Fitting a helical minibinder to 7,8-dihydroneopterin aldolase

This site on 7,8-dihydroneopterin aldolase from Oceanospirillaceae poses a problem of mixed chemistry. Prolines and other nonpolar groups lie among lysines, glutamates and glutamines, largely on loops, so a binder must cover greasy patches without stranding the polar groups beside them. The structures and binding effects described here are inferred by computation, not observed in experiments.

Target sequence: MDTIFIQGLRFDAIIGIYPQERIKKQPMVVDIEMATDIKPAALNNDLDSSINYAAVSEAVIQFCVAAEAELLETLAENLAEYLIREFNISGLRLSIGKPIAVPEAQLVGVKIARGICF

Starting binder, 74 residues: NEERDRELLREAVIEILEEARKFSNPPLRAILESYVAAFVRKYEKGEMSAEDAIDYMYYHLGKLRSEDEEEANQ

Folding the sequences together gives this model.
């Protein structure tokens, strides 16, 4: 099973429950791996037979910015469901993190897998 | 300009640590001090711009100040 991936997708969004988190955006970092078979697109030189990682990236940013979510766990679950449905993804591994929430760490966040195992 | 960036960062650290001393909750003060030190280290290692380090330190000052005020009112 091949994958298409997005690593280190960084953008600012409202996320969290504390009063300051509700009014000021903070950086978020998203990693995605999507199960696919890349052979049809490669053999046909045809974008339409592959997952469009640019479109997925834009959708992730728009979804997270619009959500103004409270919990990362809820955001991750809703985003995964949305991406699977919108892009017809058979299997998805998704990581959402807050790179500045715990400065001593490189990243803190949630990681989930949905759909088929790969 | 590295000298200007370093001076701006130093000024921000001084201001934020002065605000931390006003906290009524010593653990929250210690957390903010630790966070400021971590952002300064990232800048010194070249992992973060001075502008970002300053912005993120003020973000945490605001967040922790609100938490300190809530705990003082309980």
């Amino acid at each position: 099973m091949d994958t298409i991936f997005i690593q280190g997708l960084r953008f600012d969004a409202i996320i969290g429950i504390y009063p300051q988190e509700r009014i000021k955006k903070q950086p978020m970092v998203v990693d995605i791996e999507m199960a696919t078979d890349i052979k049809p697109a490669a053999l046909n030189n045809d974008l339409d037979s592959s997952i469009n990682y640019a479109a997925v990236s834009e959708a992730v940013i728009q979804f997270c910015v619009a959500a103004e979510a409270e919990l990362l766990e809820t955001l991750a679950e809703n985003l995964a469901e949305y991406l699977i449905r919108e892009f017809n993804i058979s299997g998805l591994r998704l990581s959402i993190g807050k790179p500045i929430a715990v400065p001593e760490a490189q990243l803190v966040g949630v990681k989930i897998a949905r759909g088929i195992c790969f | 300009n590295e000298e200007r960036d370093r001076e701006l960062l130093r000024e921000a650290v001084i201001e934020i640590l002065e605000e931390a001393r006003k906290f009524s909750n010593p653990p929250l003060r210690a957390i903010l001090e630790s966070y400021v030190a971590a952002f300064v280290r990232k800048y010194e290692k070249g992992e973060m711009s001075a502008e970002d380090a300053i912005d993120y330190m003020y973000y945490h000052l605001g967040k922790l100040r609100s938490e300190d005020e809530e705990e003082a009112n309980q």

The binder's second helix lies along the target loop from I100 to E104. Its third helix touches that loop too, along with target R10 and the stretch from Y18 to P27. Each variant is made from the running best and compared with it. Edited positions always belong to the binder.

L32I changes a second-helix leucine that has no steady contact with the target. The edit is predicted to stabilize the complex and becomes the running best. The isoleucine makes no steady contact either, although binder K42 gains a hydrogen bond to the backbone of target A105. Any benefit is probably indirect, perhaps through how the helix sits.

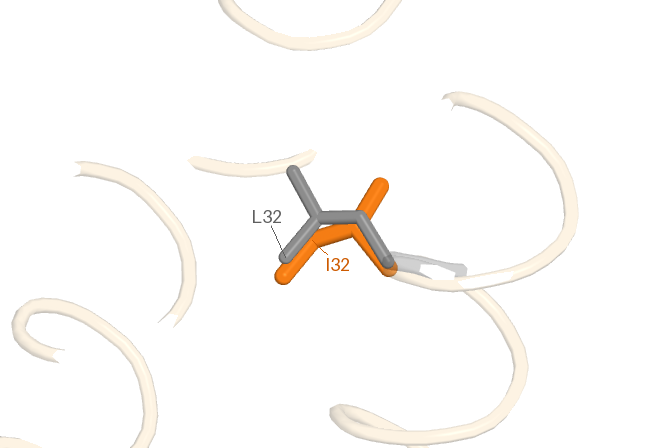
L32I, with no target residue near enough to draw; close-ups show the old side chain in gray, the new one in orange and target residues in blue. Throughout, dashed lines are the polar contacts of just the one model drawn; the description keeps to bonds found in a majority of the models.

Y35Q replaces a second-helix tyrosine that packs against target P103 and E104. This variant is expected to be a weaker binder and is dropped. Glutamine keeps P103 but loses E104, suggesting that the broad ring covers this loop better than a slim polar chain.

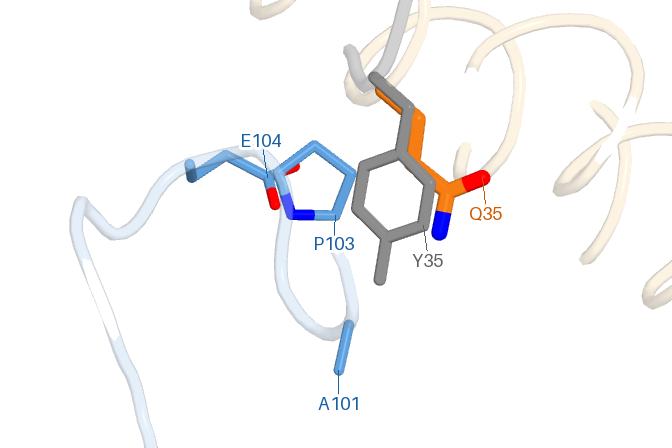
Y35Q with target A101, P103 and E104.

On the third helix, Y59R removes a tyrosine that rests on target K24, Q26 and I100 and hydrogen-bonds to Q26. Binding is predicted to diminish sharply, and the variant has no reliable docked position. A positive charge close to target K24 may be the trouble.

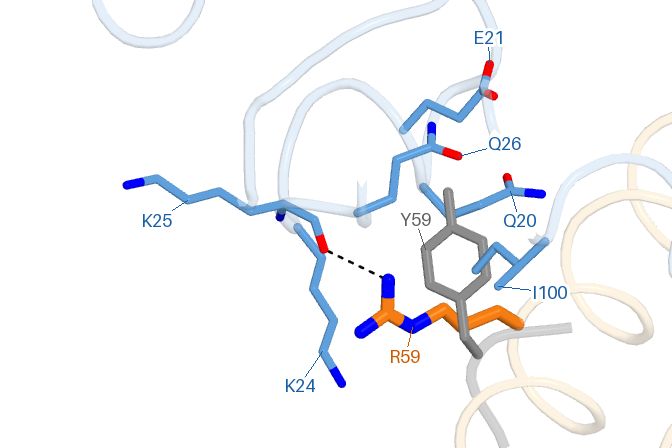
Y59R with target Q20, E21, K24, Q26 and I100.

A38D and H60N come together. A38, on the second helix, sits against target P103 and E104, while H60, on the third, hydrogen-bonds to the I100 backbone and touches A101 and P103. The pair is predicted to destabilize the complex severely, leaving its arrangement uncertain. Aspartate might repel E104 and asparagine might fall short of the loop, but their effects cannot be separated.

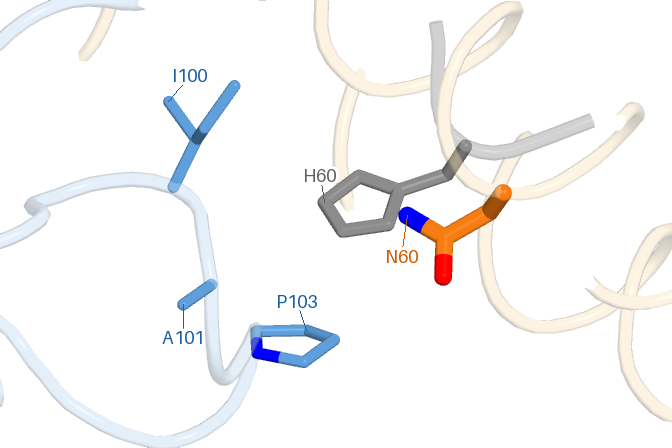
H60N with target I100, A101 and P103.

Y35P returns to the tyrosine lying over target P103 and E104. It is expected to hurt badly, and no dependable model of the complex emerges. Proline removes the aromatic surface and lacks the backbone NH that a helix needs, so it probably distorts the helix too.

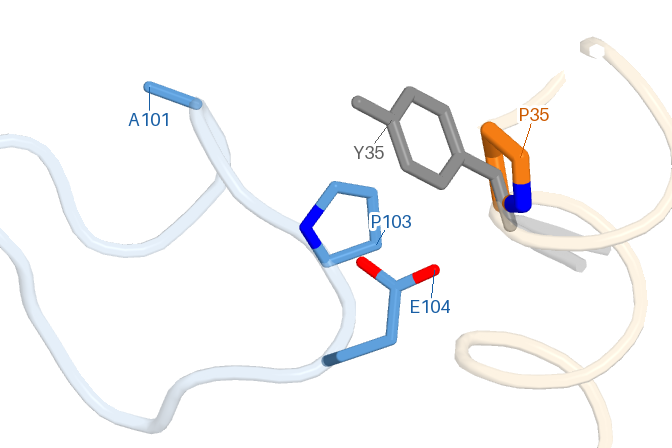
Y35P with target A101, P103 and E104.

Y56A shortens a third-helix tyrosine that hydrogen-bonds to target R10 and packs against P27 and I100. A much weaker binder is expected, with no settled placement on the target. A methyl group probably cannot bridge P27 and I100 as the ring does.

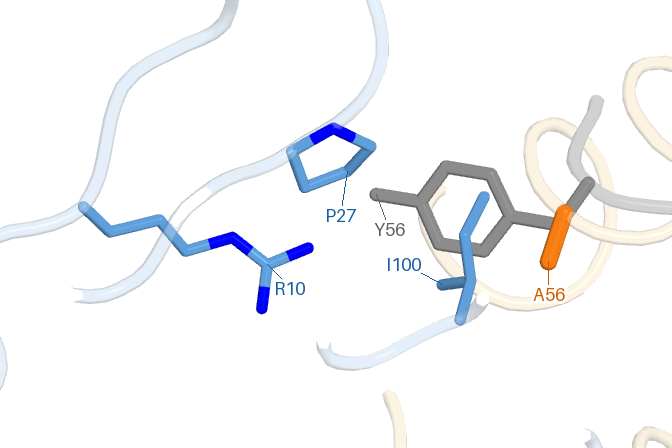
Y56A with target R10, P27 and I100.

S34R alters a second-helix serine that hydrogen-bonds to target E104. Predicted binding is essentially unchanged, so serine stays. Arginine lies against E104 and forms a salt bridge with it, while binder A38 loses its own E104 contact. The exchange may simply balance out, since exposed salt bridges often add little.

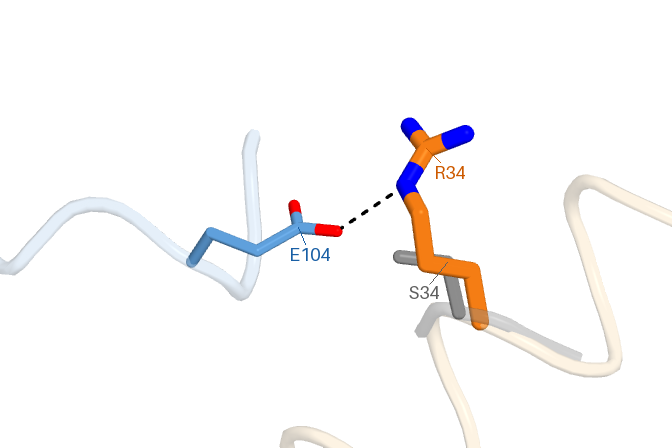
S34R with target E104.

G62H adds a side chain where a third-helix glycine only grazes target Q20. The edit is expected to neither help nor hurt and is set aside. Histidine also just brushes Q20, so its ring seems to find little to hold. Elsewhere, binder K42 loses its bond to target A105, and binder Y59 its packing on target Q26.

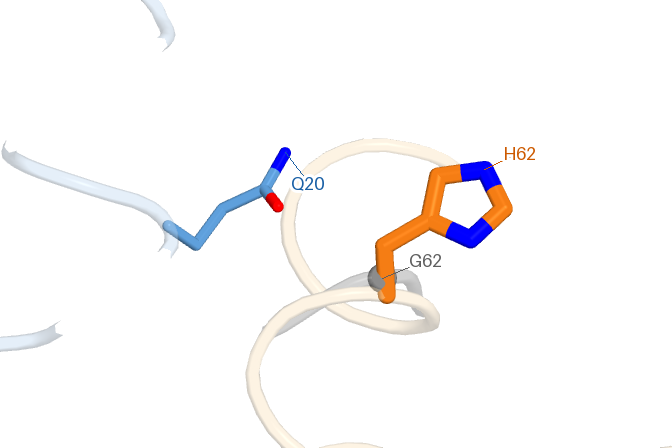
G62H with target Q20.

Y56V again replaces the tyrosine that meets target R10, P27 and I100. It is predicted to destabilize the complex greatly, and the binder cannot be placed with confidence. Together with the alanine variant, this suggests that being nonpolar is not enough here without reach and breadth.

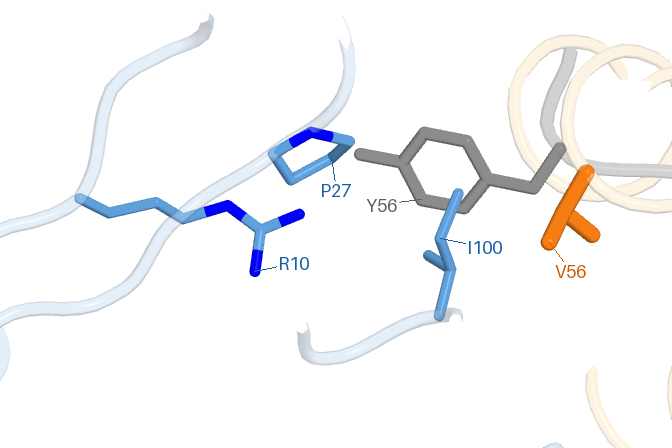
Y56V with target R10, P27 and I100.

K45R and Y56W are made together, changing a second-helix lysine with no steady target contact and that same tyrosine by R10, P27 and I100. The pair is predicted to boost binding, and both edits enter the running best. R45 still has no steady contact. W56 gives up the R10 hydrogen bond but spreads across target K24, Q26, P27 and I100. Binder K42 trades its bonds to the target backbone for packing on P103, binder Y59 loses its hydrogen bond to target Q26, and the backbone of binder G62 gains one to target Q20. The larger ring is a plausible source of the gain, although neither edit is tested alone.

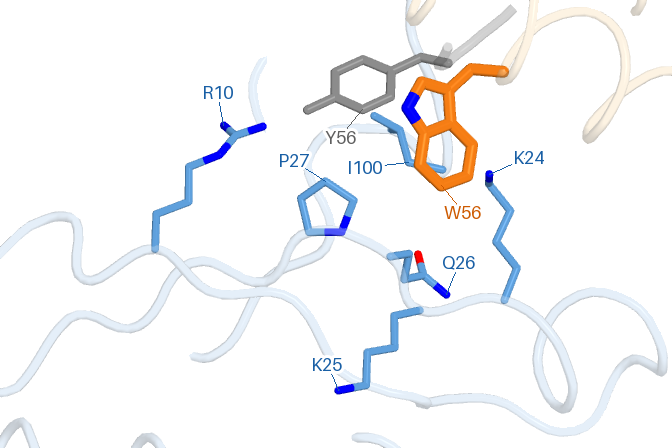
Y56W with target R10, K24, Q26, P27 and I100.

Y35M and F39W change neighboring aromatics on the second helix, where Y35 covers target P103 and E104 and F39 touches P103. The variant is expected to be a far weaker binder, and its docking is unresolved. Losing the flat tyrosine, crowding the loop with tryptophan, or both could be responsible.

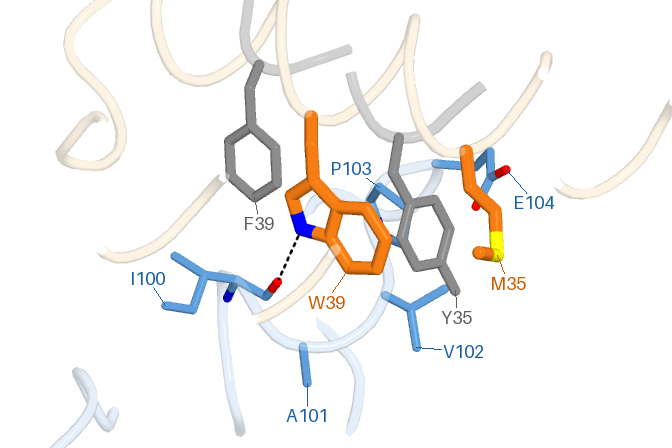
Y35M and F39W with the target loop from I100 to E104.

K42R swaps a second-helix lysine that now leans on target P103. The predicted stability of the complex stays about level, and lysine is retained. Arginine keeps that packing and hydrogen-bonds to the backbone of target P99, P103 and A105. These bonds may only repay the cost of shedding water and fixing a flexible side chain.

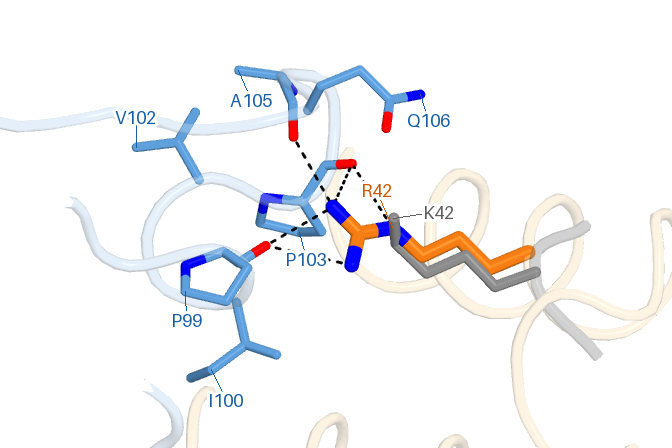
K42R with target P99, P103 and A105.

M48Y edits the loop between the second and third helices, where methionine lightly touches target I100. It is predicted to diminish binding steeply. Tyrosine only skims target R10 and I100, and binder H60 gains packing on target P103. These contacts do not explain so large a loss.

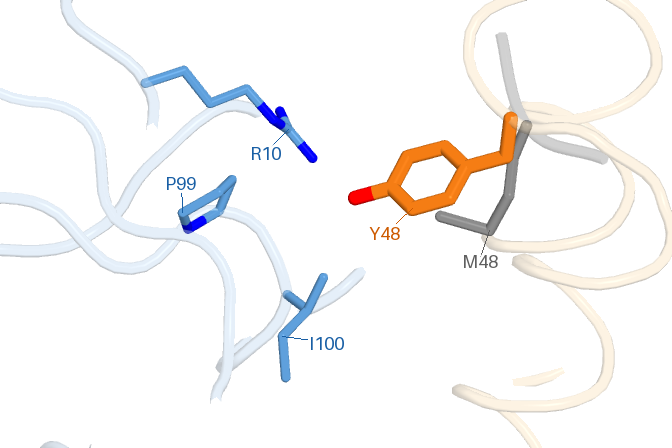
M48Y with target R10, P99 and I100.

A38M enlarges the alanine tucked against target P103 and E104. This is expected to hurt a great deal, and it yields no trustworthy binding geometry. The helix probably passes too close to the loop to admit a longer side chain, which would also fit the earlier variant containing A38D.

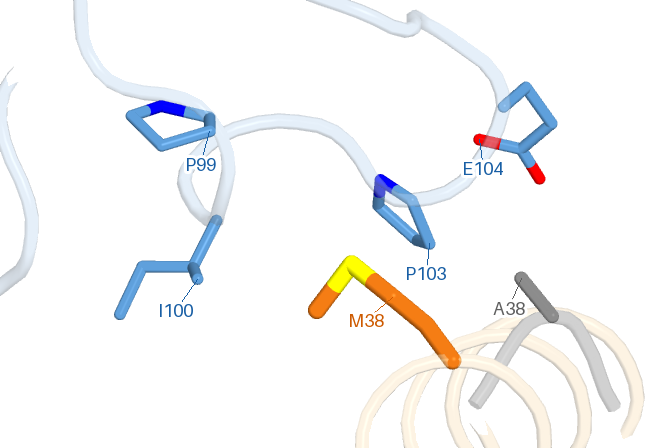
A38M with target P99, I100, P103 and E104.

Y59L replaces the third-helix tyrosine, which in the current running best packs against target Q20 and I100. The variant is expected to be a stronger binder and is carried forward. Leucine itself only grazes Q20 and Q26, but binder D55 gains packing on target K24, and binder K63 shifts from target Q20 to E21. A compact, neutral side chain may let its neighbors settle, whereas the long, charged arginine tried earlier may not.

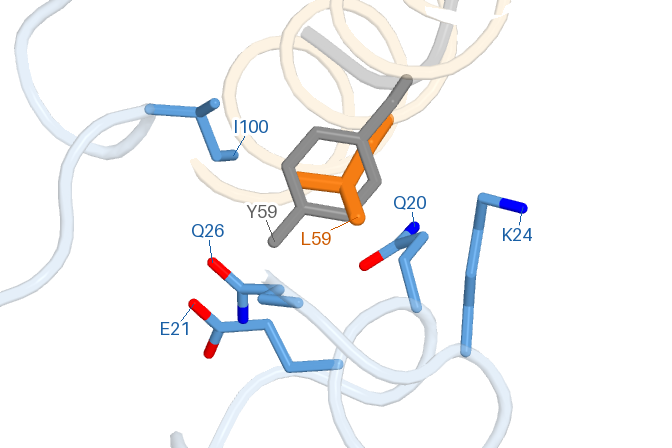
Y59L with target Q20, E21, K24, Q26 and I100.

Farther along the third helix, S66I changes a serine that scarcely reaches target Q20. The edit is predicted to stabilize the complex and joins the running best. Isoleucine packs against target Y18 and P19, binder E67 also gains Y18, and binder Y35 picks up target V102. Covering the tyrosine and proline rings with a nonpolar side chain likely extends the interface.

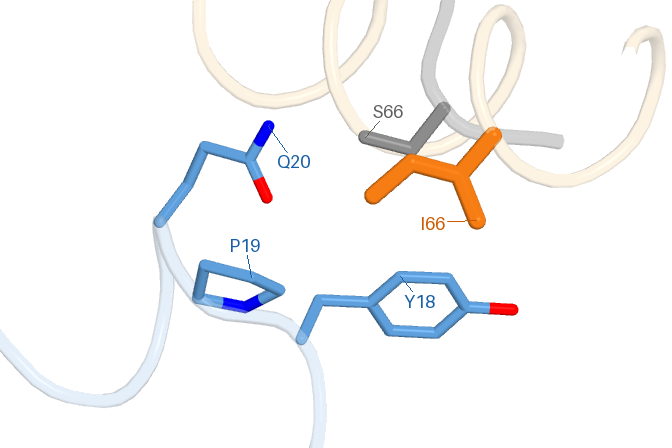
S66I with target Y18, P19 and Q20.

N1G is paired with M48Y. The N-terminal asparagine has no steady target contact, and M48 still just brushes target I100. The combination is expected to hurt and is not kept. G1 stays clear of the target, and Y48 merely skims R10, P99 and I100. Binder Y35 loses target V102, and binder K42 exchanges its P103 packing for bonds to the P103 and A105 backbone. The earlier result makes tyrosine the likelier cause, though this variant does not isolate it.

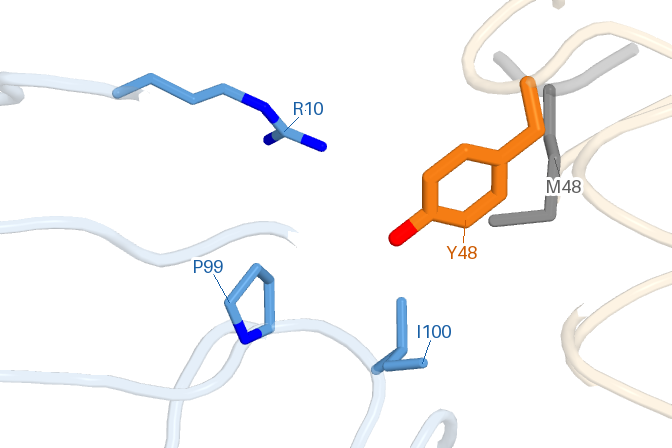
M48Y with target R10, P99 and I100.

The overall best design carries L32I, K45R, Y56W, Y59L and S66I. It is expected to be a far stronger binder than the start, and its interface is modelled with confidence.

Final binder: NEERDRELLREAVIEILEEARKFSNPPLRAIIESYVAAFVRKYERGEMSAEDAIDWMYLHLGKLRIEDEEEANQ

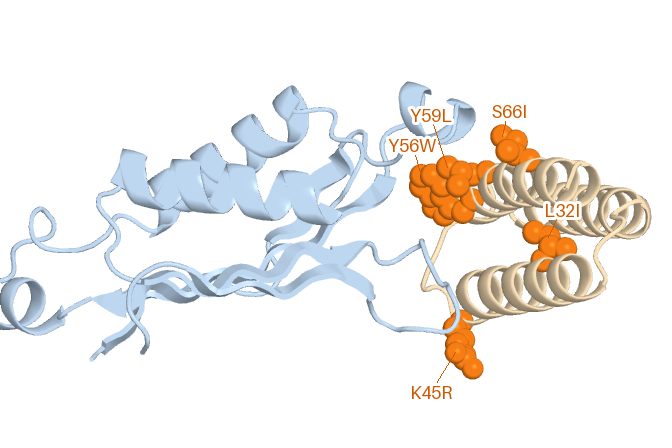
The final complex, with the target in pale blue, the binder in pale orange and side chains that differ from the start as orange spheres.

Against the target loop from I100 to E104, the predictions favor a close-fitting second helix, with tyrosine at binder position 35 and a small alanine at 38. F39 and H60 also hold this loop, though each is changed only alongside another edit. Positions 34 and 42 tolerate arginine without a predicted gain.

On the third helix, the predictions favor a large aromatic at 56 spanning target P27 and I100, a compact neutral residue at 59, and a nonpolar side chain at 66 over target Y18 and P19. Binder D55 and K63 flank these with salt bridges to target K24 and E21. The models argue against proline or glutamine at 35, bulk at 38, tyrosine at 48, small side chains at 56 and arginine at 59. Overall, they reward well-fitted packing more than added polar bonds.